Interviewer: What is the target, and where does the binder sit on it?

Designer: It is the UPF0102 protein GCM10010995_04080, from Fastidiosibacteraceae. The binder, an antibody Fv, covers a loop between two strands and a neighbouring helix bearing lysines and glutamines. All structures and binding effects here are computed predictions, not laboratory measurements.

Interviewer: The target sequence is: MSRSIGGEAENKALVFLETQGFSLIAKNFLTPLGEIDLIGQIADVLIFVEVKARKSAQFGSALEMVTKSKQIKVRKTAQVFLQQHPHYQHAECRFDVIGMTGDDIQWVQAAF

The starting antibody, numbered sequentially along each chain, is: VH: QITLKESGPTLVKPTQTLTLTCTVSGFSLTSYDVHWIRQPPGKALEWLGVITSRGRIFYNAAFMSRLTITKDNSKNQVVLTMNNMDPVDTATYYCARGDPDTTGYDYWGQGTLVTVSS VL: DIQMTQSPSSLSASVGDRVTITCKASQHILELLAWYQQKPGKAPKLLIYDASNLYTGVPDRFSGSGYGTDFTFTISSLQPEDIATYFCQQVFGWPFTFGQGTKLEIK

Backbone model:
Amino acid sequence: MSRSIGGEAENKALVFLETQGFSLIAKNFLTPLGEIDLIGQIADVLIFVEVKARKSAQFGSALEMVTKSKQIKVRKTAQVFLQQHPHYQHAECRFDVIGMTGDDIQWVQAAF
Amino acid sequence: QITLKESGPTLVKPTQTLTLTCTVSGFSLTSYDVHWIRQPPGKALEWLGVITSRGRIFYNAAFMSRLTITKDNSKNQVVLTMNNMDPVDTATYYCARGDPDTTGYDYWGQGTLVTVSS
Amino acid sequence: DIQMTQSPSSLSASVGDRVTITCKASQHILELLAWYQQKPGKAPKLLIYDASNLYTGVPDRFSGSGYGTDFTFTISSLQPEDIATYFCQQVFGWPFTFGQGTKLEIK
């Protein structure tokens, strides 16, 4: 009952990830706890992705833009996803962060 | 001081449309979700829907055909509209704040009793 | 929809007693359950979130536990001001659903 809310950064991140073998499962997956920007698979690994848009190049990694509170919410939201999708309950999982600065991409795999 | 307050009519005739306004203070509607919940006299609470901080809206499927939730962030208002009211819709209507860090409603309005009768 | 079955529906106890209320979810909801106190004519008040976390300002005689489908709420030593109806709520998925409540009275 909700519309997907896509951003320019999320769309660019998805296009990039698809060139890397990412198969999208869900976009803007929302639970009462929070939202996961992209959910998909690469080679049978289930990947939960946070996308952060940056206005300019900054010192540090894109992971620094994801607070501890947000990391906890994303992990809990992923648990809800797995409960709702039994097919994936035994999949190897990881949490990635993508930082977008214009067309420049920083992909932090297994970020948290 | 964080507050939510429901306002609107307390008596509605069958088939009429109910409009309730939740006015909030002490927090931003762009940072917190607001939920509508009702409680028929002597019965359990029923969740009606949510409008999230980012403006996404989810309705309880049981009410979804009759229900509209909107908000105006600048006015600190969340509006519930419920069409085609029936006597079984008699209840106390609450708005409540959903905090992203706690998994419950940490602040509630005082509630407003809406009676649906001819 | 996820059904929340709360027991008992009513309970009478003496000041100082240990009181236990349970909720059972119709499916696995992780620890995503809240407990509320509601006094007559008032809105509910959050006591516990994530099954076991005490909300700010809530007396420590209140506690909760559980994971999956079976959840317990406890008042370690009942006080006169604890007369109220208590509800559980699952926050795992929409629509949110509530237990039917437990009315607590003092003997």

Each step builds on the best design so far, the working design. What does light-chain F92E do?

Designer: Computed binding goes down. The phenylalanine lies against target V80, Q83 and Q84, and with glutamate the antibody cannot be placed reliably. A charged group is probably a poor substitute for a ring covering valine. We keep the start.

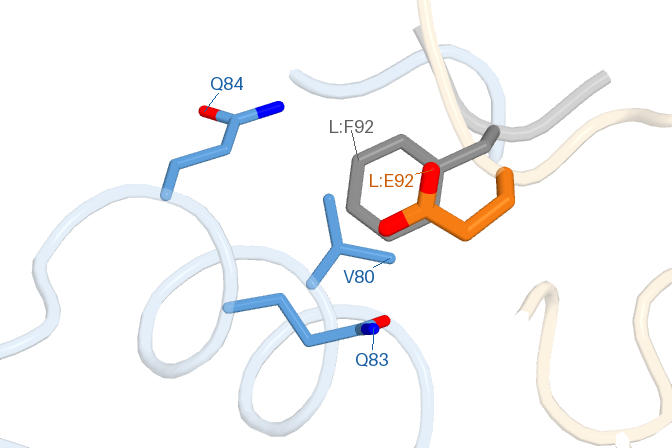
Light-chain F92E beside target V80, Q83 and Q84, with the old side chain gray, the new one orange and target residues blue. Here and below, any dashes link polar atoms that lie close in one sampled model; only those that persist from model to model count as bonds in the text.

Interviewer: And heavy-chain P100M?

Designer: That is expected to be a weaker binder, so proline stays. It rests against target K73, whereas the methionine variant has no dependable predicted arrangement. A long side chain may be hard to accommodate in this loop.

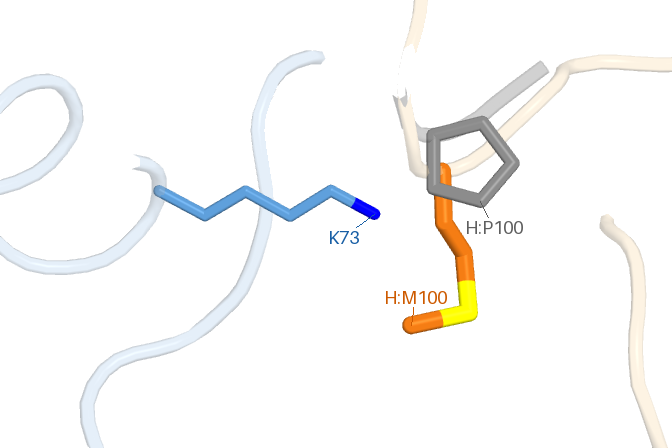
Heavy-chain P100M beside target K73.

Interviewer: What about light-chain L32T?

Designer: Predicted binding is greatly improved, and this becomes the working design. Both residues touch target L33, but the antibody shifts. Light-chain Q27 and the backbone of light-chain H28 now hydrogen-bond to target Q83, replacing the histidine's packing, and light-chain L30 reaches target K76. Heavy-chain D101 loses its bond to target S69, and heavy-chain T103 leaves target L33. The smaller, polar threonine plausibly lets the light chain settle better against the helix.

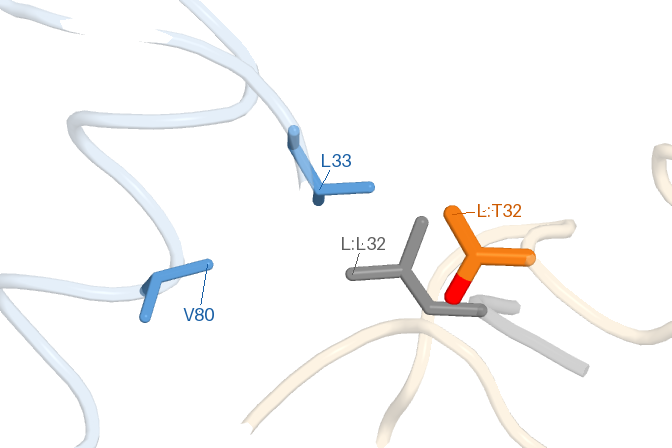
Light-chain L32T with target L33 and V80.

Interviewer: Suppose we combine heavy-chain D101N with light-chain G93H and W94Y.

Designer: Computed binding goes down sharply, and no trustworthy complex emerges. The aspartate forms a salt bridge with target K73, which neutral asparagine cannot do. The tryptophan covers target L30, T31 and P32, and tyrosine offers less surface. Histidine adds bulk where glycine only grazes target P32. Any of these could contribute.

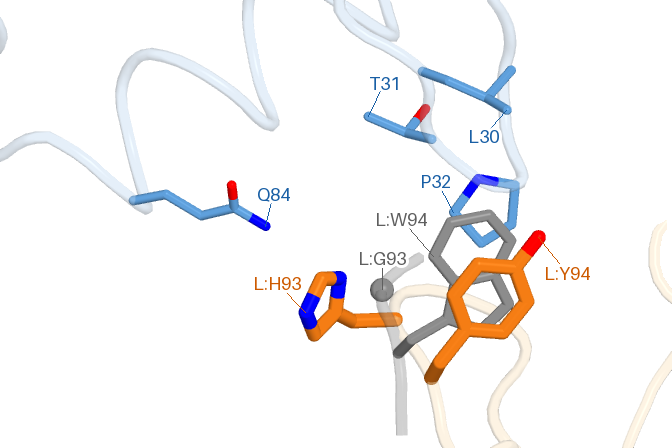
Light-chain W94Y and G93H with target L30, T31, P32 and Q84.

Interviewer: How do light-chain L30S, T32V and F92M fare together?

Designer: That variant is far inferior by the score, and its placement is uncertain. In the working design, the leucine lies along target K76 and Q79, the threonine meets target L33, and the phenylalanine spans target L33, Q79, V80 and Q83. The swaps remove a nonpolar side chain, a hydroxyl and a ring at once, so the cause can't be singled out.

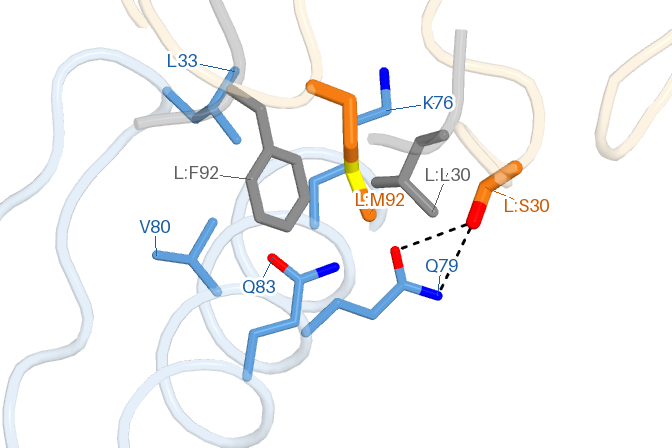
Light-chain F92M and L30S with target L33, K76, Q79, V80 and Q83.

Interviewer: What about heavy-chain R56K and G98R with light-chain T32L?

Designer: Predicted binding is reduced, so the set is dropped. Heavy-chain R56 bonds to the backbone of target N28 and leans on target L30; lysine instead pairs with target E35. The new arginine bonds to the backbone of target P32. Leucine still touches target L33, and light-chain D50 pairs with target K76, but the light-chain hydrogen bonds to target Q83 disappear. Undoing the threonine swap is a plausible cause, though this step doesn't isolate it.

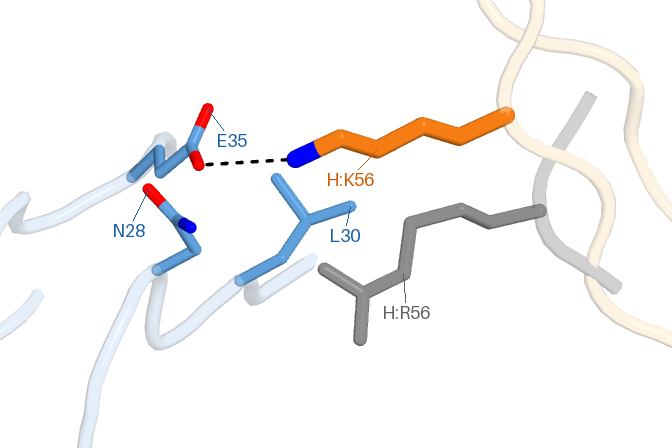
Heavy-chain R56K with target N28, L30 and E35.

Interviewer: What happens with light-chain F92L?

Designer: It is expected to be a weaker binder. Where phenylalanine reaches target L33, Q79, V80 and Q83, leucine keeps only V80. Polar links to target N28, K73 and Q83 are lost elsewhere too. Being hydrophobic seems insufficient here; the broad ring may help hold the whole interface in register.

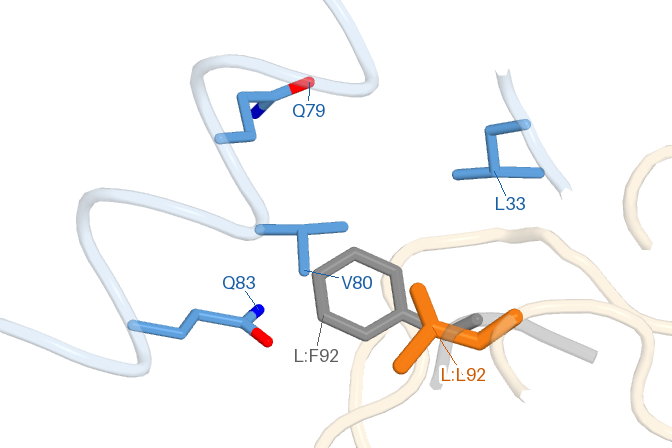
Light-chain F92L with target L33, Q79, V80 and Q83.

Interviewer: And heavy-chain D101I with light-chain V91S and W94S?

Designer: Computed binding goes down steeply, leaving no reliable picture of the complex. Isoleucine cannot pair with target K73, and serine cannot match the tryptophan's coverage of target L30, T31 and P32. The valine only brushes target P32 and L33. Both combinations that replace this aspartate and tryptophan fare badly, but neither separates their roles.

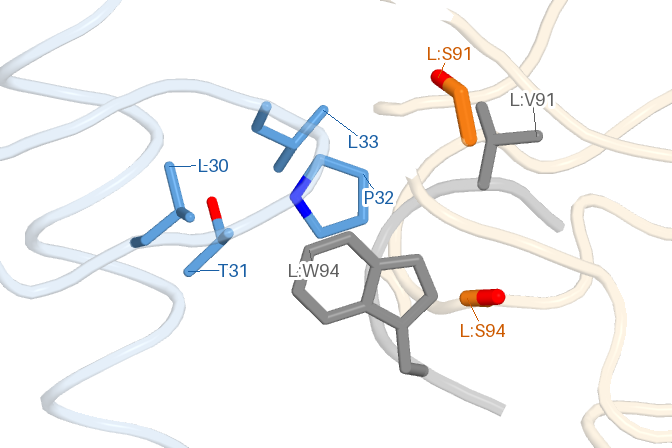
Light-chain W94S and V91S with target L30, T31, P32 and L33.

Interviewer: What does light-chain E31N do?

Designer: It is inferior by the score. Glutamate forms a salt bridge with target K76, while the shorter, neutral asparagine hardly reaches it. That suggests the charge pair is useful, and glutamate stays.

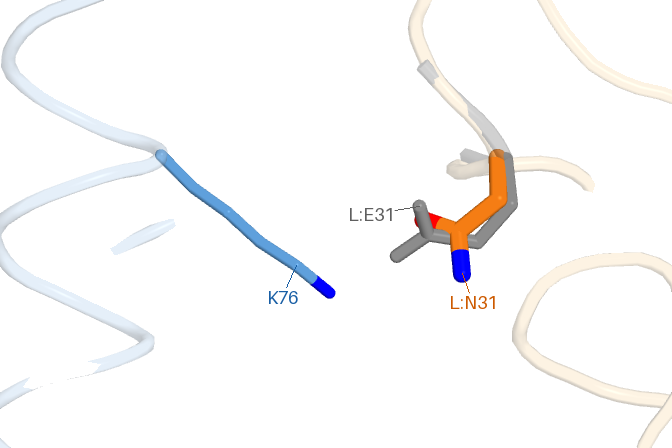
Light-chain E31N beside target K76.

Interviewer: How about heavy-chain P100D?

Designer: Predicted binding is reduced. In the working design proline only skims target K73, and aspartate does the same, forming no salt bridge despite its opposite charge. The contacts don't explain the decline.

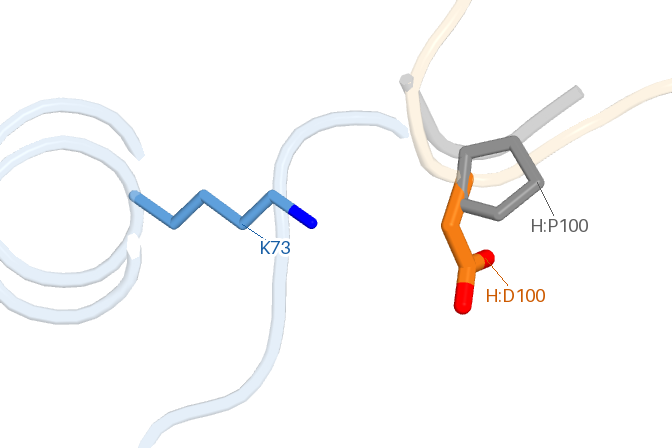
Heavy-chain P100D beside target K73.

Interviewer: And heavy-chain G98R by itself?

Designer: Computed binding goes up, and the swap joins light-chain L32T in the working design. Glycine makes no lasting contact, whereas arginine lies against target P32 and hydrogen-bonds to its backbone. Its length and hydrogen-bond donors seem suited to reaching a carbonyl in this loop. Its earlier companions apparently masked the benefit.

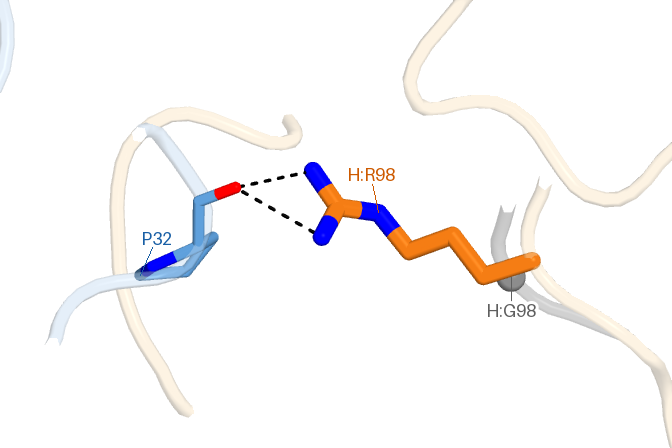
Heavy-chain G98R beside target P32.

Interviewer: What comes of light-chain G93F?

Designer: Predicted binding is essentially unchanged, so glycine stays. Phenylalanine meets target T31, P32, V80 and Q84, where glycine scarcely touches P32. The contacts don't explain why that extra surface brings no gain; losing glycine's backbone freedom might offset it.

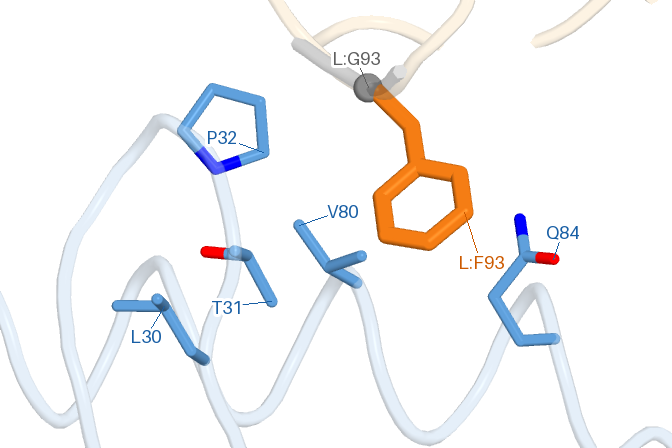
Light-chain G93F with target L30, T31, P32, V80 and Q84.

Interviewer: And light-chain F96I?

Designer: It is about level by the score, and isn't adopted at this step. Either side chain sits against target P32. Heavy-chain R98 and light-chain W94 gain hydrogen bonds to the target backbone at L33 and L30 respectively, and heavy-chain R56 settles against target N28, but light-chain F92 loses target L33. These changes may cancel, and a ring appears optional here.

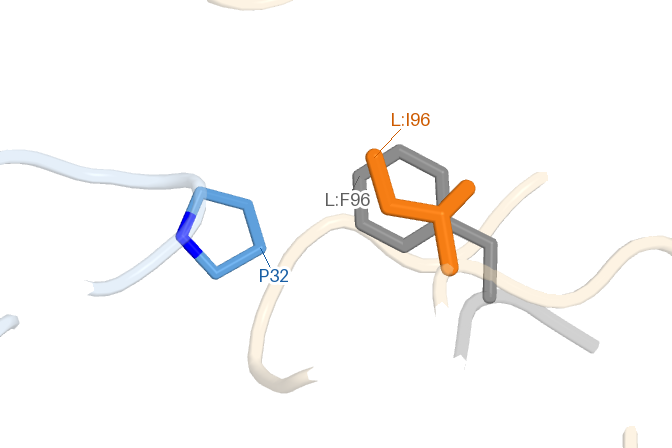
Light-chain F96I beside target P32.

Interviewer: What about light-chain F92Y?

Designer: Computed binding goes down. Tyrosine keeps the ring's contacts with target L33, V80 and Q83 and adds a hydrogen bond to Q83, so the contacts alone don't account for it. Perhaps taking its hydroxyl out of water costs more than the bond repays. Phenylalanine stays.

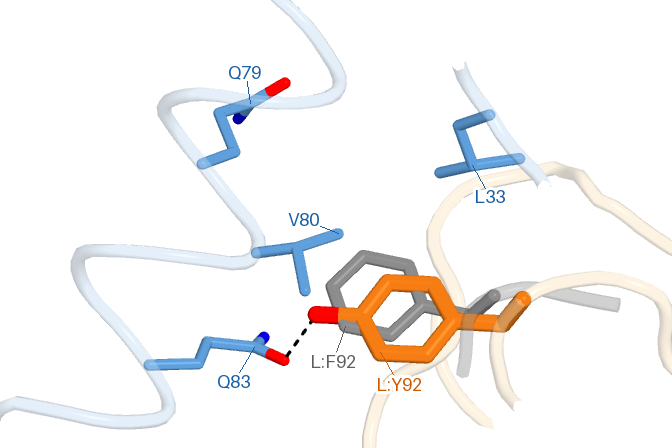
Light-chain F92Y with target L33, Q79, V80 and Q83.

Interviewer: How does heavy-chain P100G fare?

Designer: Predicted binding is about unchanged, and we keep proline. A glancing contact with target K73 gives way to one with target P32. Since glycine is tolerated while methionine and aspartate are not, avoiding an unsuitable side chain may matter more here than proline's rigidity.

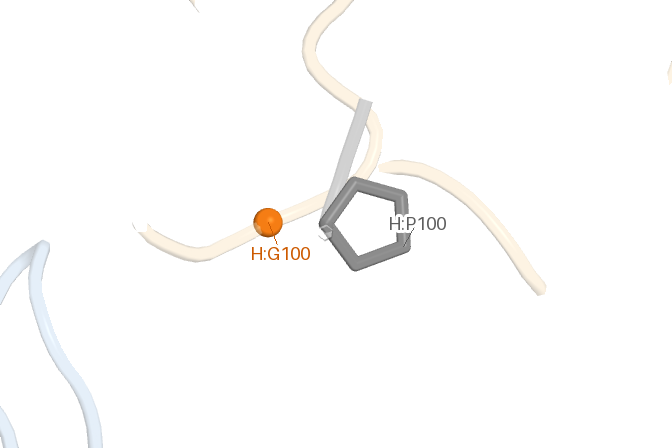
Heavy-chain P100G, with no target residue near enough to be drawn.

Interviewer: Suppose heavy-chain R54E and F58M come with light-chain T32M.

Designer: That is expected to be a much weaker binder. The arginine's salt bridge to target E35 is gone, and glutamate would tend to repel that residue. Heavy-chain M58 loses the ring's contact with target L30. Light-chain M32 touches target V80 as well as L33, the antibody shifts, and the light-chain hydrogen bonds to target Q83 vanish. That echoes leucine at this position, although the three effects can't be separated.

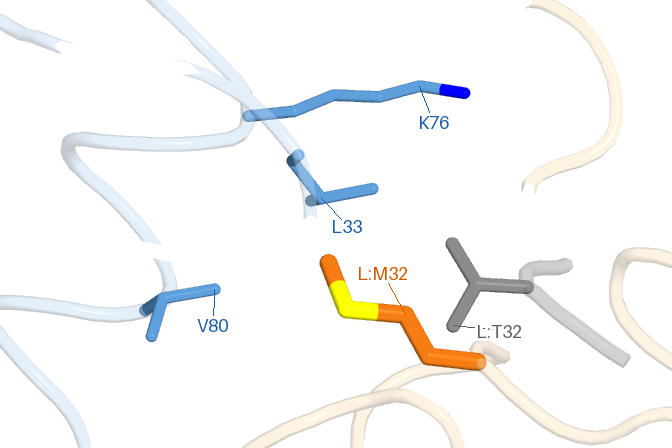
Light-chain T32M with target L33, K76 and V80.

Interviewer: What about heavy-chain F58V and T103D with light-chain F96I?

Designer: Predicted binding is improved, and all three enter the working design. The threonine has no steady contact, but aspartate lies against target L33 and forms a salt bridge with target K73. Valine largely gives up target L30, while isoleucine keeps target P32. As with F96I alone, heavy-chain R98 bonds to the backbone of target L33 and light-chain F92 leaves that residue.

Target K73 also gains a hydrogen bond with the heavy-chain P100 backbone and comes close to heavy-chain R98, a meeting of positive charges that the aspartate may ease. That makes T103D an appealing explanation, but no variant isolates it.

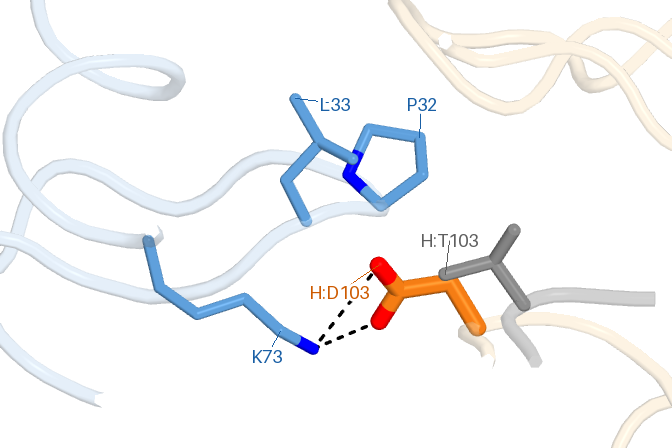
Heavy-chain T103D with target P32, L33 and K73.

Interviewer: Which design is best overall?

Designer: That one, carrying heavy-chain F58V, G98R and T103D and light-chain L32T and F96I. It is far superior to the start by the score, and its interface is predicted with confidence.

Its sequence is: VH: QITLKESGPTLVKPTQTLTLTCTVSGFSLTSYDVHWIRQPPGKALEWLGVITSRGRIVYNAAFMSRLTITKDNSKNQVVLTMNNMDPVDTATYYCARRDPDTDGYDYWGQGTLVTVSS VL: DIQMTQSPSSLSASVGDRVTITCKASQHILETLAWYQQKPGKAPKLLIYDASNLYTGVPDRFSGSGYGTDFTFTISSLQPEDIATYFCQQVFGWPITFGQGTKLEIK

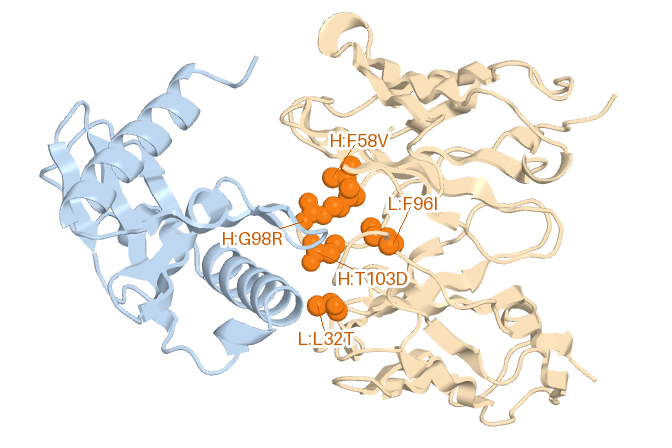
The whole final complex, with the target pale blue, the binder pale orange and side chains that differ from the start as orange spheres.

Interviewer: So what does this target want from a binder?

Designer: Along the helix, the predictions favor phenylalanine at light-chain 92 against target V80 and Q83, and acidic partners for the lysines: light-chain E31 for target K76 and, less certainly, heavy-chain D103 for target K73. They favor small, polar threonine at light-chain 32, which goes with hydrogen bonds to target Q83 and with light-chain L30 lying along target K76 and Q79.

At the loop and strands, they favor arginine at heavy-chain 98, reaching the backbone of target P32 and L33. Light-chain W94 and a hydrophobic residue at light-chain 96 cover target P32, while heavy-chain R54 and R56 pair with target E35. Support for that tryptophan and those two arginines comes only from contacts and combined swaps.

The predictions argue against a longer side chain at light-chain 32, a smaller or more polar one at light-chain 92, losing the charge at light-chain 31, and methionine or aspartate at heavy-chain 100. They favor side chains that suit their partners in size and charge, since extra contacts alone do not reliably raise computed binding.